# Fitting a nanobody to the helices and strands of a PilT-like protein

A surface built from both helices and strands poses two chemical problems at once. Its nonpolar side chains need partners of complementary shape, while its exposed backbone and charged groups need polar partners to replace the water that binding removes. The target here was a putative PilT protein-like protein from Actinomycetes, and the binder was a nanobody of 119 residues.

Target sequence: MTEVYAPALIDLEFANVTRGLLRAGKITEHMADRAVRKLPSFPMRRVKHEGLLFRVWELRHNYSPYDASYVALAEQLGATLLTGDARLQRGTGKRCPVELIG

Starting nanobody: QVQLQESGGGLVQAGGSLRLSCAASGTISSLSYMGWYRQAPGKQREWVAGITSSGRTYYADFVKGRFTISRDNAKNTVFLQMNSLKPEDTAVYYCNRGLFDRLIPNGPWGKGTQVTVSS

This is the structural model for those sequences.
């Protein structure tokens, strides 16, 4: 199974998106609760932000810190960042391939 | 741990159809992103289709309405219905999962499922 990597802050982003879906009536409380409770066991490698921050700061003129953390992580791994967000692909200064999936 | 298994590939004549399945085991997240990707010999892997946690679906331009992605949350399975198949669709097909449509896969992908379209 391919290992999928993400900056550790992804967990809080997921919780926030889940909360938004619940408030919009798009999922039930049971679904939201189960998703957040199961989140820690989702099979991905979480990378702490401390090792990414210097590169995140270098990218600050072209990316938000959160977006830059994905770019920085992909660079560190020598991997391709797959994203549905065309802004990440269009941004300059990155040293990794970015492929659009949306 | 969630493990993904692709199935449903095979040999088919041009114009034919196949339905690929991506079944997950372990803890399920019906609120996650699932994507289909393919890799032909000598070519780079390319994204084919995805379905988000909200159920929105997305397709690469080359699909041109021929493929449909869907999800059965009760069975923890995502499907790719492939119609009007062309020889150019010949590839190994892979699925992968992320929390969002933003992923950094690293290391060897799974075995995938072979789709071969003869003329």
């Amino acid at each position: 199974m391919t290992e999928v990597y993400a900056p550790a802050l992804i967990d809080l982003e997921f919780a926030n998106v889940t909360r938004g879906l619940l408030r919009a009536g798009k999922i039930t409380e049971h679904m939201a609760d189960r998703a957040v409770r199961k989140l820690p066991s989702f099979p991905m490698r979480r990378v702490k932000h401390e090792g990414l921050l210097f590169r995140v700061w270098e990218l600050r003129h072209n990316y938000s810190p959160y977006d830059a953390s994905y770019v920085a992580l992909a660079e560190q791994l020598g991997a391709t960042l797959l994203t549905g967000d065309a802004r990440l692909q269009r941004g300059t200064g990155k040293r990794c391939p970015v492929e659009l999936i949306g | 741990q969630v493990q993904l298994q692709e199935s449903g590939g095979g040999l088919v004549q041009a114009g034919g159809s196949l339905r690929l399945s991506c079944a997950a085991s372990g803890t399920i997240s019906s609120l996650s992103y699932m994507g289909w990707y393919r890799q032909a010999p000598g070519k780079q892997r390319e994204w084919v289709a995805g379905i988000t946690s909200s159920g929105r679906t997305y397709y690469a331009d080359f699909v041109k309405g021929r493929f449909t992605i869907s999800r059965d949350n009760a069975k923890n399975t995502v499907f790719l219905q492939m119609n009007s198949l062309k020889p150019e669709d010949t590839a190994v097909y892979y699925c992968n999962r992320g929390l969002f449509d933003r992923l950094i896969p690293n290391g060897p992908w799974g075995k995938g499922t072979q789709v071969t379209v003869s003329s």

All the structures and binding effects described here came from computation, and none was measured. Residues are numbered sequentially along each chain, not by an antibody convention. Every substitution was in the binder and was made on the parent, meaning the best design up to that point.

## The strand edge and the helical face

At the start, the binder's third complementarity-determining region, CDR3, made backbone hydrogen bonds along the target's strands and placed hydrophobic side chains against its helices. CDR1 also touched the helices, while CDR2 and the framework reached the target's C-terminus.

In trial 1, the binder carrying L31S/L103F was predicted to outperform the starting design. In CDR3, F103 kept the leucine's backbone hydrogen bond to target L82 and its packing against target V4 and L82, and the larger ring also reached target I101. In CDR1, serine gave up the leucine's contacts with target F14 and A35. The wider hydrophobic coverage at 103 may have outweighed that loss, although neither substitution was tested alone. Both were carried forward.

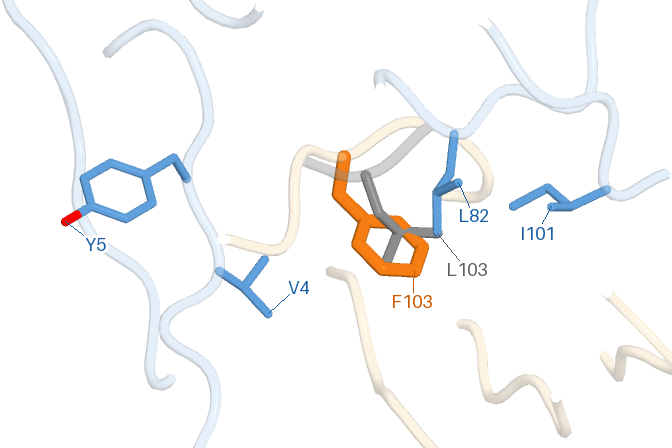
L103F is shown with target V4, Y5, L82 and I101, with the old side chain in gray, the new one in orange and target residues in blue. Dashes in these pictures mark polar contacts in a single prediction; only those that persist from model to model count as bonds in the text.

Relative to this parent, S32A/R56S/F100L seemed in the model to favor complex formation in trial 2. A32 in CDR1 lay against target F42 as serine had, and position 56 in CDR2 made no lasting contact in either form. L100 in CDR3 touched the same helical residues as phenylalanine, target I10, E13, F14 and V17, so that patch did not require an aromatic ring. These unchanged contacts did not explain the gain. All three substitutions joined the parent.

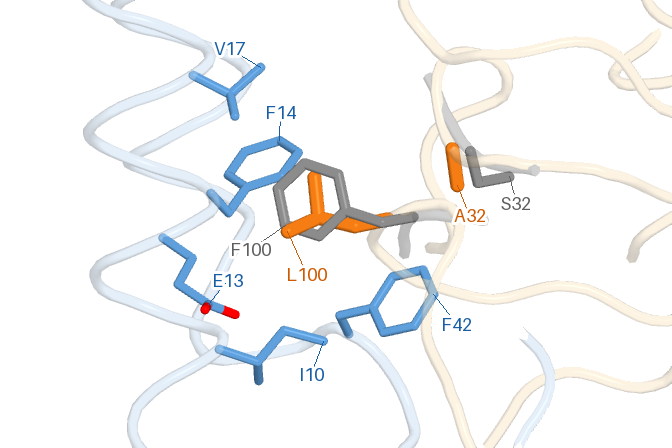
F100L and S32A are shown with target I10, E13, F14, V17 and F42.

With S31I/Y58N/P105S in trial 3, the binder was predicted to hold the target more tightly. I31 restored a hydrophobic side chain to CDR1, meeting target F14, A35, K38 and F42. S105 exchanged proline's packing on target L82 for a backbone hydrogen bond to target T80, plausibly because serine has the amide hydrogen that proline lacks. N58 in CDR2 only grazed target G102, where tyrosine had packed. Elsewhere, binder S30 gained a hydrogen bond to target K38, and binder R45 a salt bridge to target E99. The three substitutions were kept, with the credit unresolved among them.

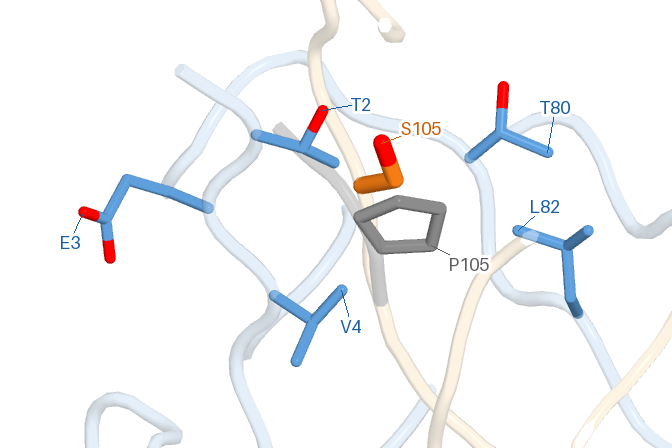
P105S is shown with target T2, E3, V4, T80 and L82.

## Where CDR1 and CDR3 meet the target

In trial 4, adding T27I/I31Y/L99Y was expected to make binding much weaker. No reliable bound arrangement emerged, so there were no new contacts to inspect. In the parent, T27 in CDR1 only brushed the target, but I31 and CDR3's L99 shared target F14 and F42, and L99 also met target I10, L39 and M44. Two tyrosines may have crowded this nonpolar patch or buried their hydroxyls without partners. The parent was retained.

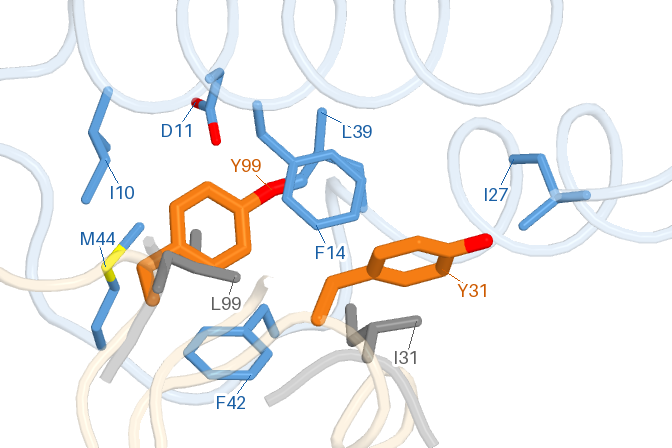
L99Y and I31Y are shown with target residues including I10, F14, L39, F42 and M44.

For trial 5, the model suggested that G98L/I104V/S105A greatly hindered recognition, and it could not place the binder with confidence. The parent's I104 made a backbone hydrogen bond to target Y5 and sat among target Y5, Y70, L73, A74 and L81. Valine would fill less of that pocket, while leucine at 98 would add bulk where glycine had skimmed target F42. Alanine could in principle keep the backbone bond at 105, making it a less obvious cause. None of these CDR3 substitutions was kept.

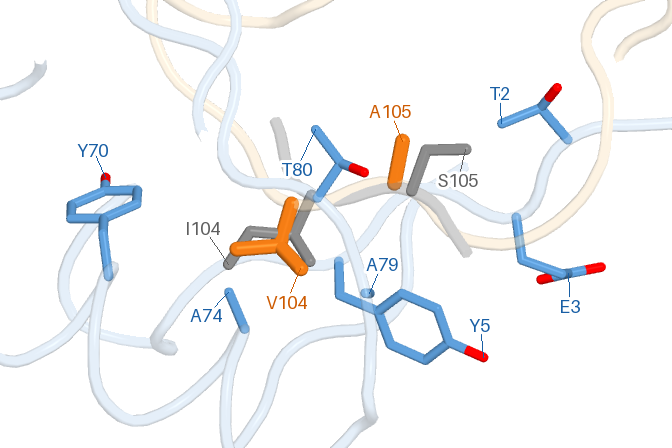
I104V and S105A are shown with target residues including Y5, Y70, A74 and T80.

With T27A/I104L, tested in trial 6, predicted binding was severely compromised. The binder shifted on the target, and A27 came to rest against target R34 and K38. L104 still touched target L73, A74 and L81, but lost target Y5 and Y70, including the backbone bond to Y5. Leucine and isoleucine have the same volume and differ in branching, so the shape of this side chain may have helped position the backbone. T27A could also have contributed, and both were discarded.

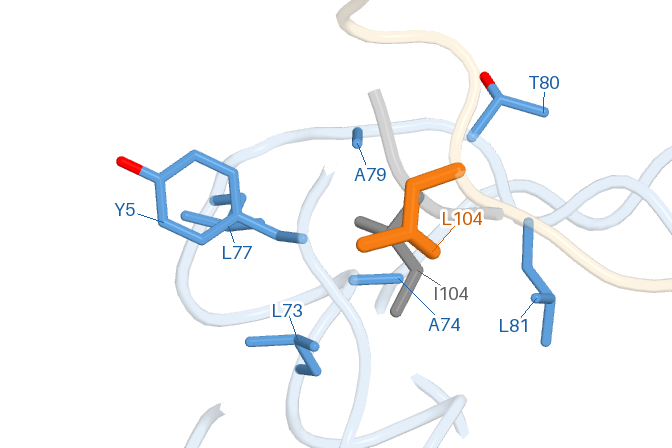
I104L is shown with target residues including Y5, L73, A74 and L81.

The binder carrying S30D/D101F/S105R was predicted to fall far short of the parent in trial 7, and no dependable complex was found. In the parent, S30 in CDR1 hydrogen-bonded to target K38, while D101 and S105 in CDR3 bonded through their backbones to target G84 and T80. Aspartate might have suited the lysine, but phenylalanine and arginine added bulk where the two backbones ran close together. The parent stood.

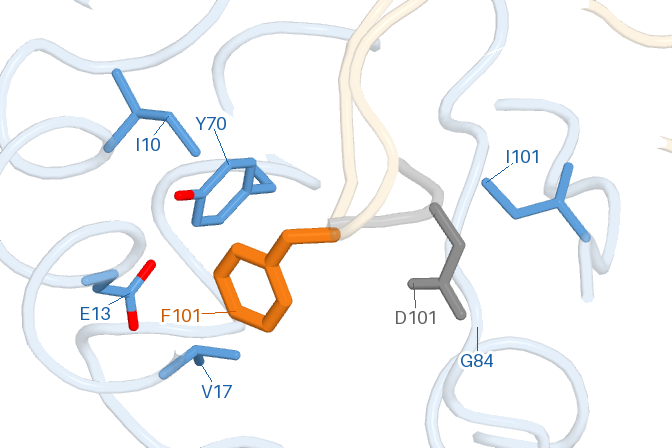
D101F is shown with target I10, E13, V17, Y70, G84 and I101.

## The central stretch of CDR3

In trial 8, D101E/F103L/N106Q appeared in the model to strongly disfavor complex formation, leaving the binder without a well-defined position. Leucine at 103 had been compatible with the starting complex, which cast more suspicion on the other two substitutions. Each lengthened a side chain by one methylene, one beside the backbone bond to target G84 and the other where N106 rested on target A79. Preserving the functional group evidently did not guarantee a fit, and the variant was dropped.

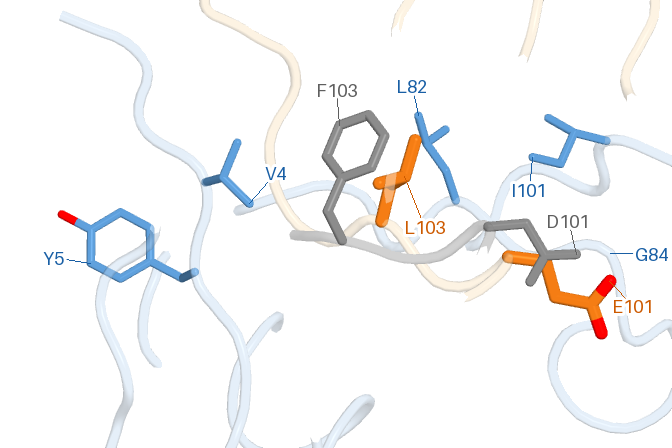
F103L and D101E are shown with target V4, Y5, L82, G84 and I101.

With D101F/F103L/I104V in trial 9, the binder was predicted to attach far more loosely, again with no credible bound structure. The substitutions enlarged the residue facing target G84 and shrank those packed against target V4 and L82 and in the pocket by target Y5. Each had appeared in an earlier unfavorable combination, but never alone, so the cause remained uncertain. The parent was unchanged.

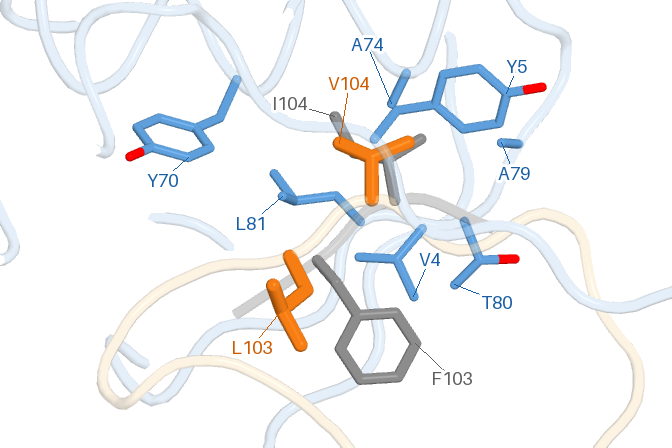
I104V and F103L are shown with target residues including V4, Y5, Y70, A74 and L81.

Adding L100M/R102P/S105V in trial 10 was expected to weaken binding greatly, and no trustworthy complex resulted. The parent's R102 formed a salt bridge with target E13 and lay against target Y70 and T83. Proline would remove that charge and constrain the backbone between two residues that hydrogen-bonded to the target, making it a reasonable suspect. The effects of flexible methionine on the helical patch and branched valine beside target T80 could not be separated from it. All three were set aside.

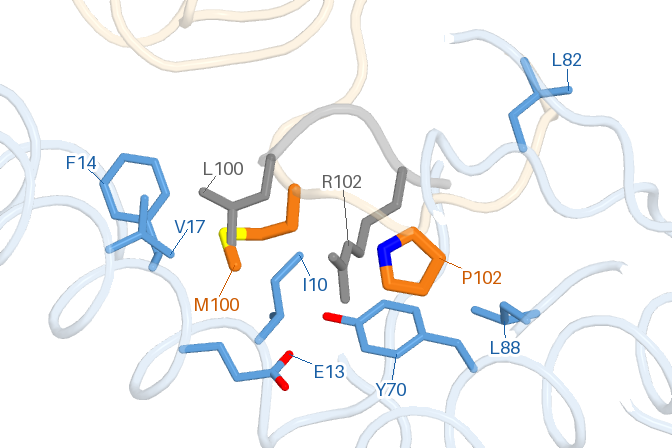
R102P and L100M are shown with target residues including E13, F14, V17 and Y70.

The model indicated in trial 11 that F103V/I104M badly hindered recognition, and it settled on no bound arrangement. Valine would cover less of target V4 and L82 than phenylalanine did, and methionine would put a flexible, unbranched chain into the pocket beside target Y5. Both residues remained nonpolar, which suggested that hydrophobicity alone was insufficient along this stretch. Neither was carried forward.

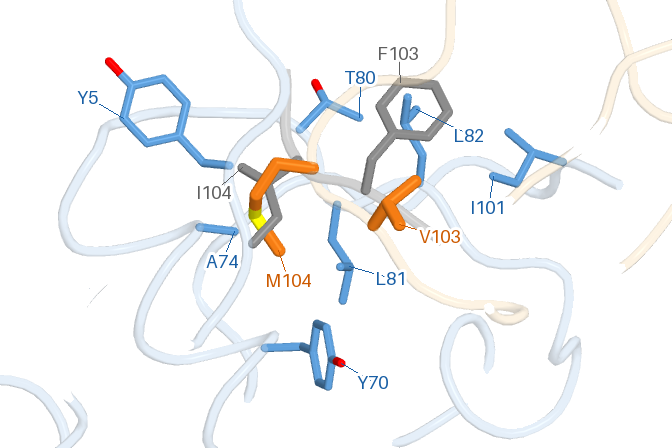
I104M and F103V are shown with target residues including Y5, Y70, A74, L81 and L82.

With N96Y/G98N/L99F in trial 12, binding would probably be greatly compromised, as the model gave no convincing complex. The parent's N96 lightly touched target T2 and V4, G98 lightly touched target F42, and L99 was surrounded by nonpolar target residues. All three side chains grew, so crowding was a plausible cause. As in trial 4, an aromatic residue at 99 accompanied a large predicted loss, this time without a hydroxyl to blame. The parent remained.

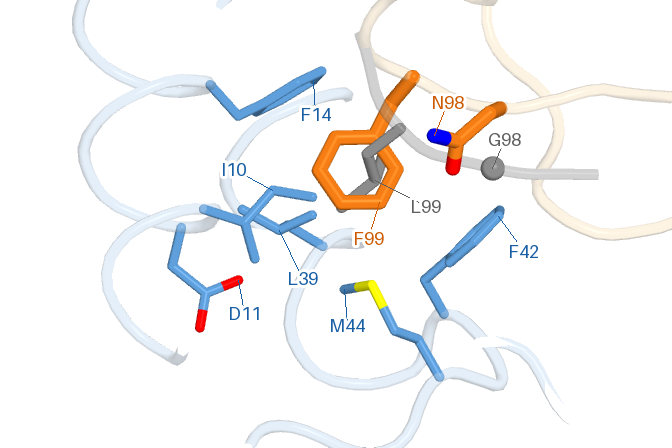
L99F and G98N are shown with target residues including I10, F14, L39, F42 and M44.

## The flanks of the interface

In trial 13, the binder carrying L100R/N106D was predicted to underperform the parent. R100 made only glancing contact with target E13 and V17 and lost target F14, whereas leucine had packed against all three. D106 traded target A79 for packing and a hydrogen bond with target Y5, and binder R102 gained salt bridges to target D67 and D85. These polar gains apparently did not repay the lost hydrophobic packing, so neither substitution was kept.

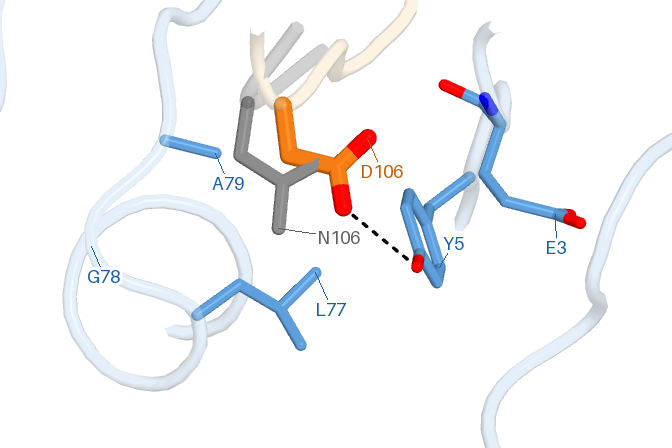
N106D is shown with target E3, Y5, L77, G78 and A79.

Relative to the parent, S54Y/I104F seemed in the model to disfavor complex formation in trial 14. Y54 in CDR2 packed against target L21 and I27, where serine had only brushed L21. F104 stayed in the pocket and reached target L77, but lost target Y70 and the backbone bond to target Y5, as leucine had. The salt bridge from binder R45 to target E99 also disappeared. Extra nonpolar contact may have come at the expense of backbone alignment, and the parent was retained.

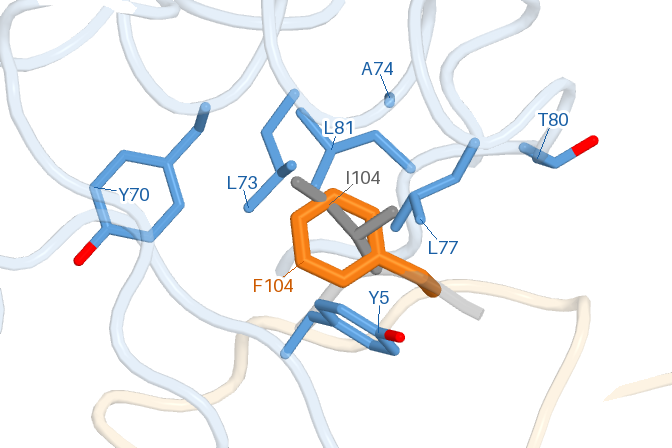
I104F is shown with target residues including Y5, Y70, L73, A74, L77 and L81.

With I28G/I31P in trial 15, the binder was predicted to hold the target much more loosely. I28 had packed against target F42 and P43, and I31 against target F14, A35, K38 and F42, but neither replacement made a lasting contact. The hydrogen bond from binder S30 to target K38 was also lost. Serine at 31 had been tolerated earlier without contacts, so the large drop may have reflected losing both isoleucines or reshaping the CDR1 backbone. The pair was rejected.

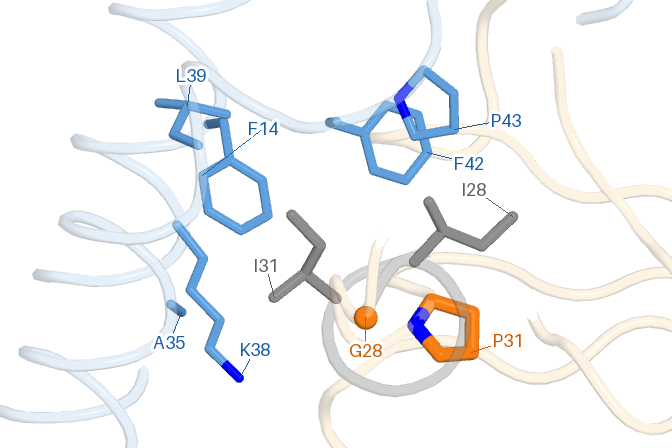
I31P and I28G are shown with target F14, A35, K38, L39, F42 and P43.

In trial 16, adding D101G/N106K was expected to make binding tighter. G101 preserved the backbone bond to target G84, so the aspartate side chain was dispensable for that contact. K106 kept the packing on target A79 and added both packing on target L77 and a hydrogen bond to its backbone. Lysine suits such a site, with a nonpolar stem and an amino group able to reach a carbonyl. Binder L100 also regained target I10, and binder R102 gained a salt bridge to target D67, although binder L99 lost target L39. Both substitutions were adopted, their separate contributions unknown.

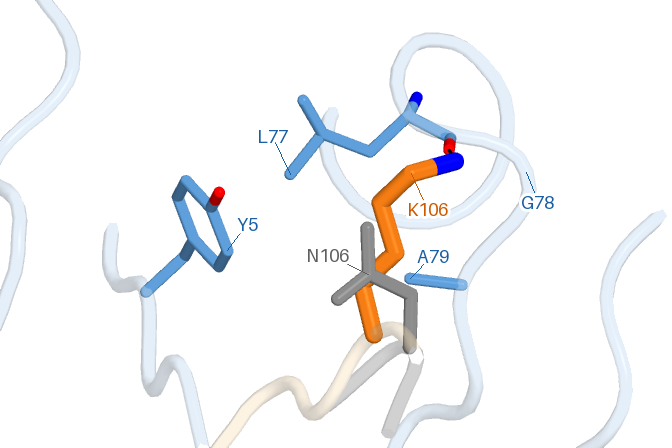
N106K is shown with target Y5, L77, G78 and A79.

## The whole interface

The design from trial 16 was the best overall, with a confidently modelled interface and predicted binding far better than at the start. It carried L31I/S32A/R56S/Y58N/F100L/D101G/L103F/P105S/N106K.

Final nanobody: QVQLQESGGGLVQAGGSLRLSCAASGTISSIAYMGWYRQAPGKQREWVAGITSSGSTNYADFVKGRFTISRDNAKNTVFLQMNSLKPEDTAVYYCNRGLLGRFISKGPWGKGTQVTVSS

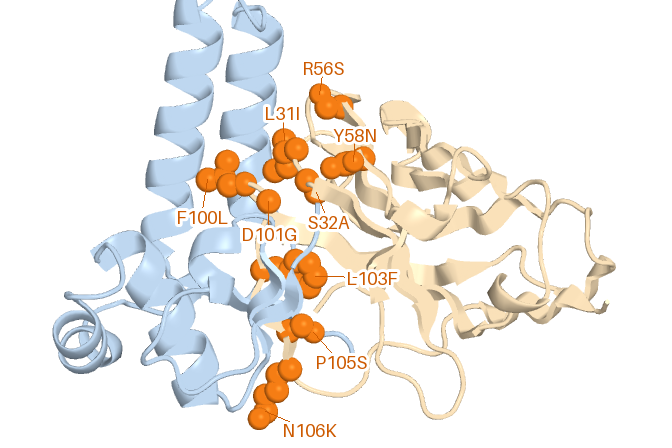
The final complex is shown with the target in pale blue, the binder in pale orange and the side chains that differ from the start as orange spheres.

Because substitutions always came in groups, preferences at single positions remained inferences. The predictions favored a CDR3 whose backbone bonded to target G84, L82, Y5 and T80 through binder positions 101, 103, 104 and 105. Along that stretch they favored glycine at 101, phenylalanine at 103, serine at 105 and especially isoleucine at 104, where every replacement came in a poorer design. R102 supplied a positive charge for target D67 and D85, and K106 reached the backbone of target L77.

Around target F14 and F42, the predictions favored branched aliphatic side chains, with leucine at binder positions 99 and 100 and isoleucine at 31, supported by isoleucine at 28 beside target P43. They argued against aromatic residues at 99, larger side chains at 98 or 101, arginine at 100 and proline at 31 or 102. New contacts at the margins did not make up for disturbing the hydrophobic packing or the backbone pairing at the center.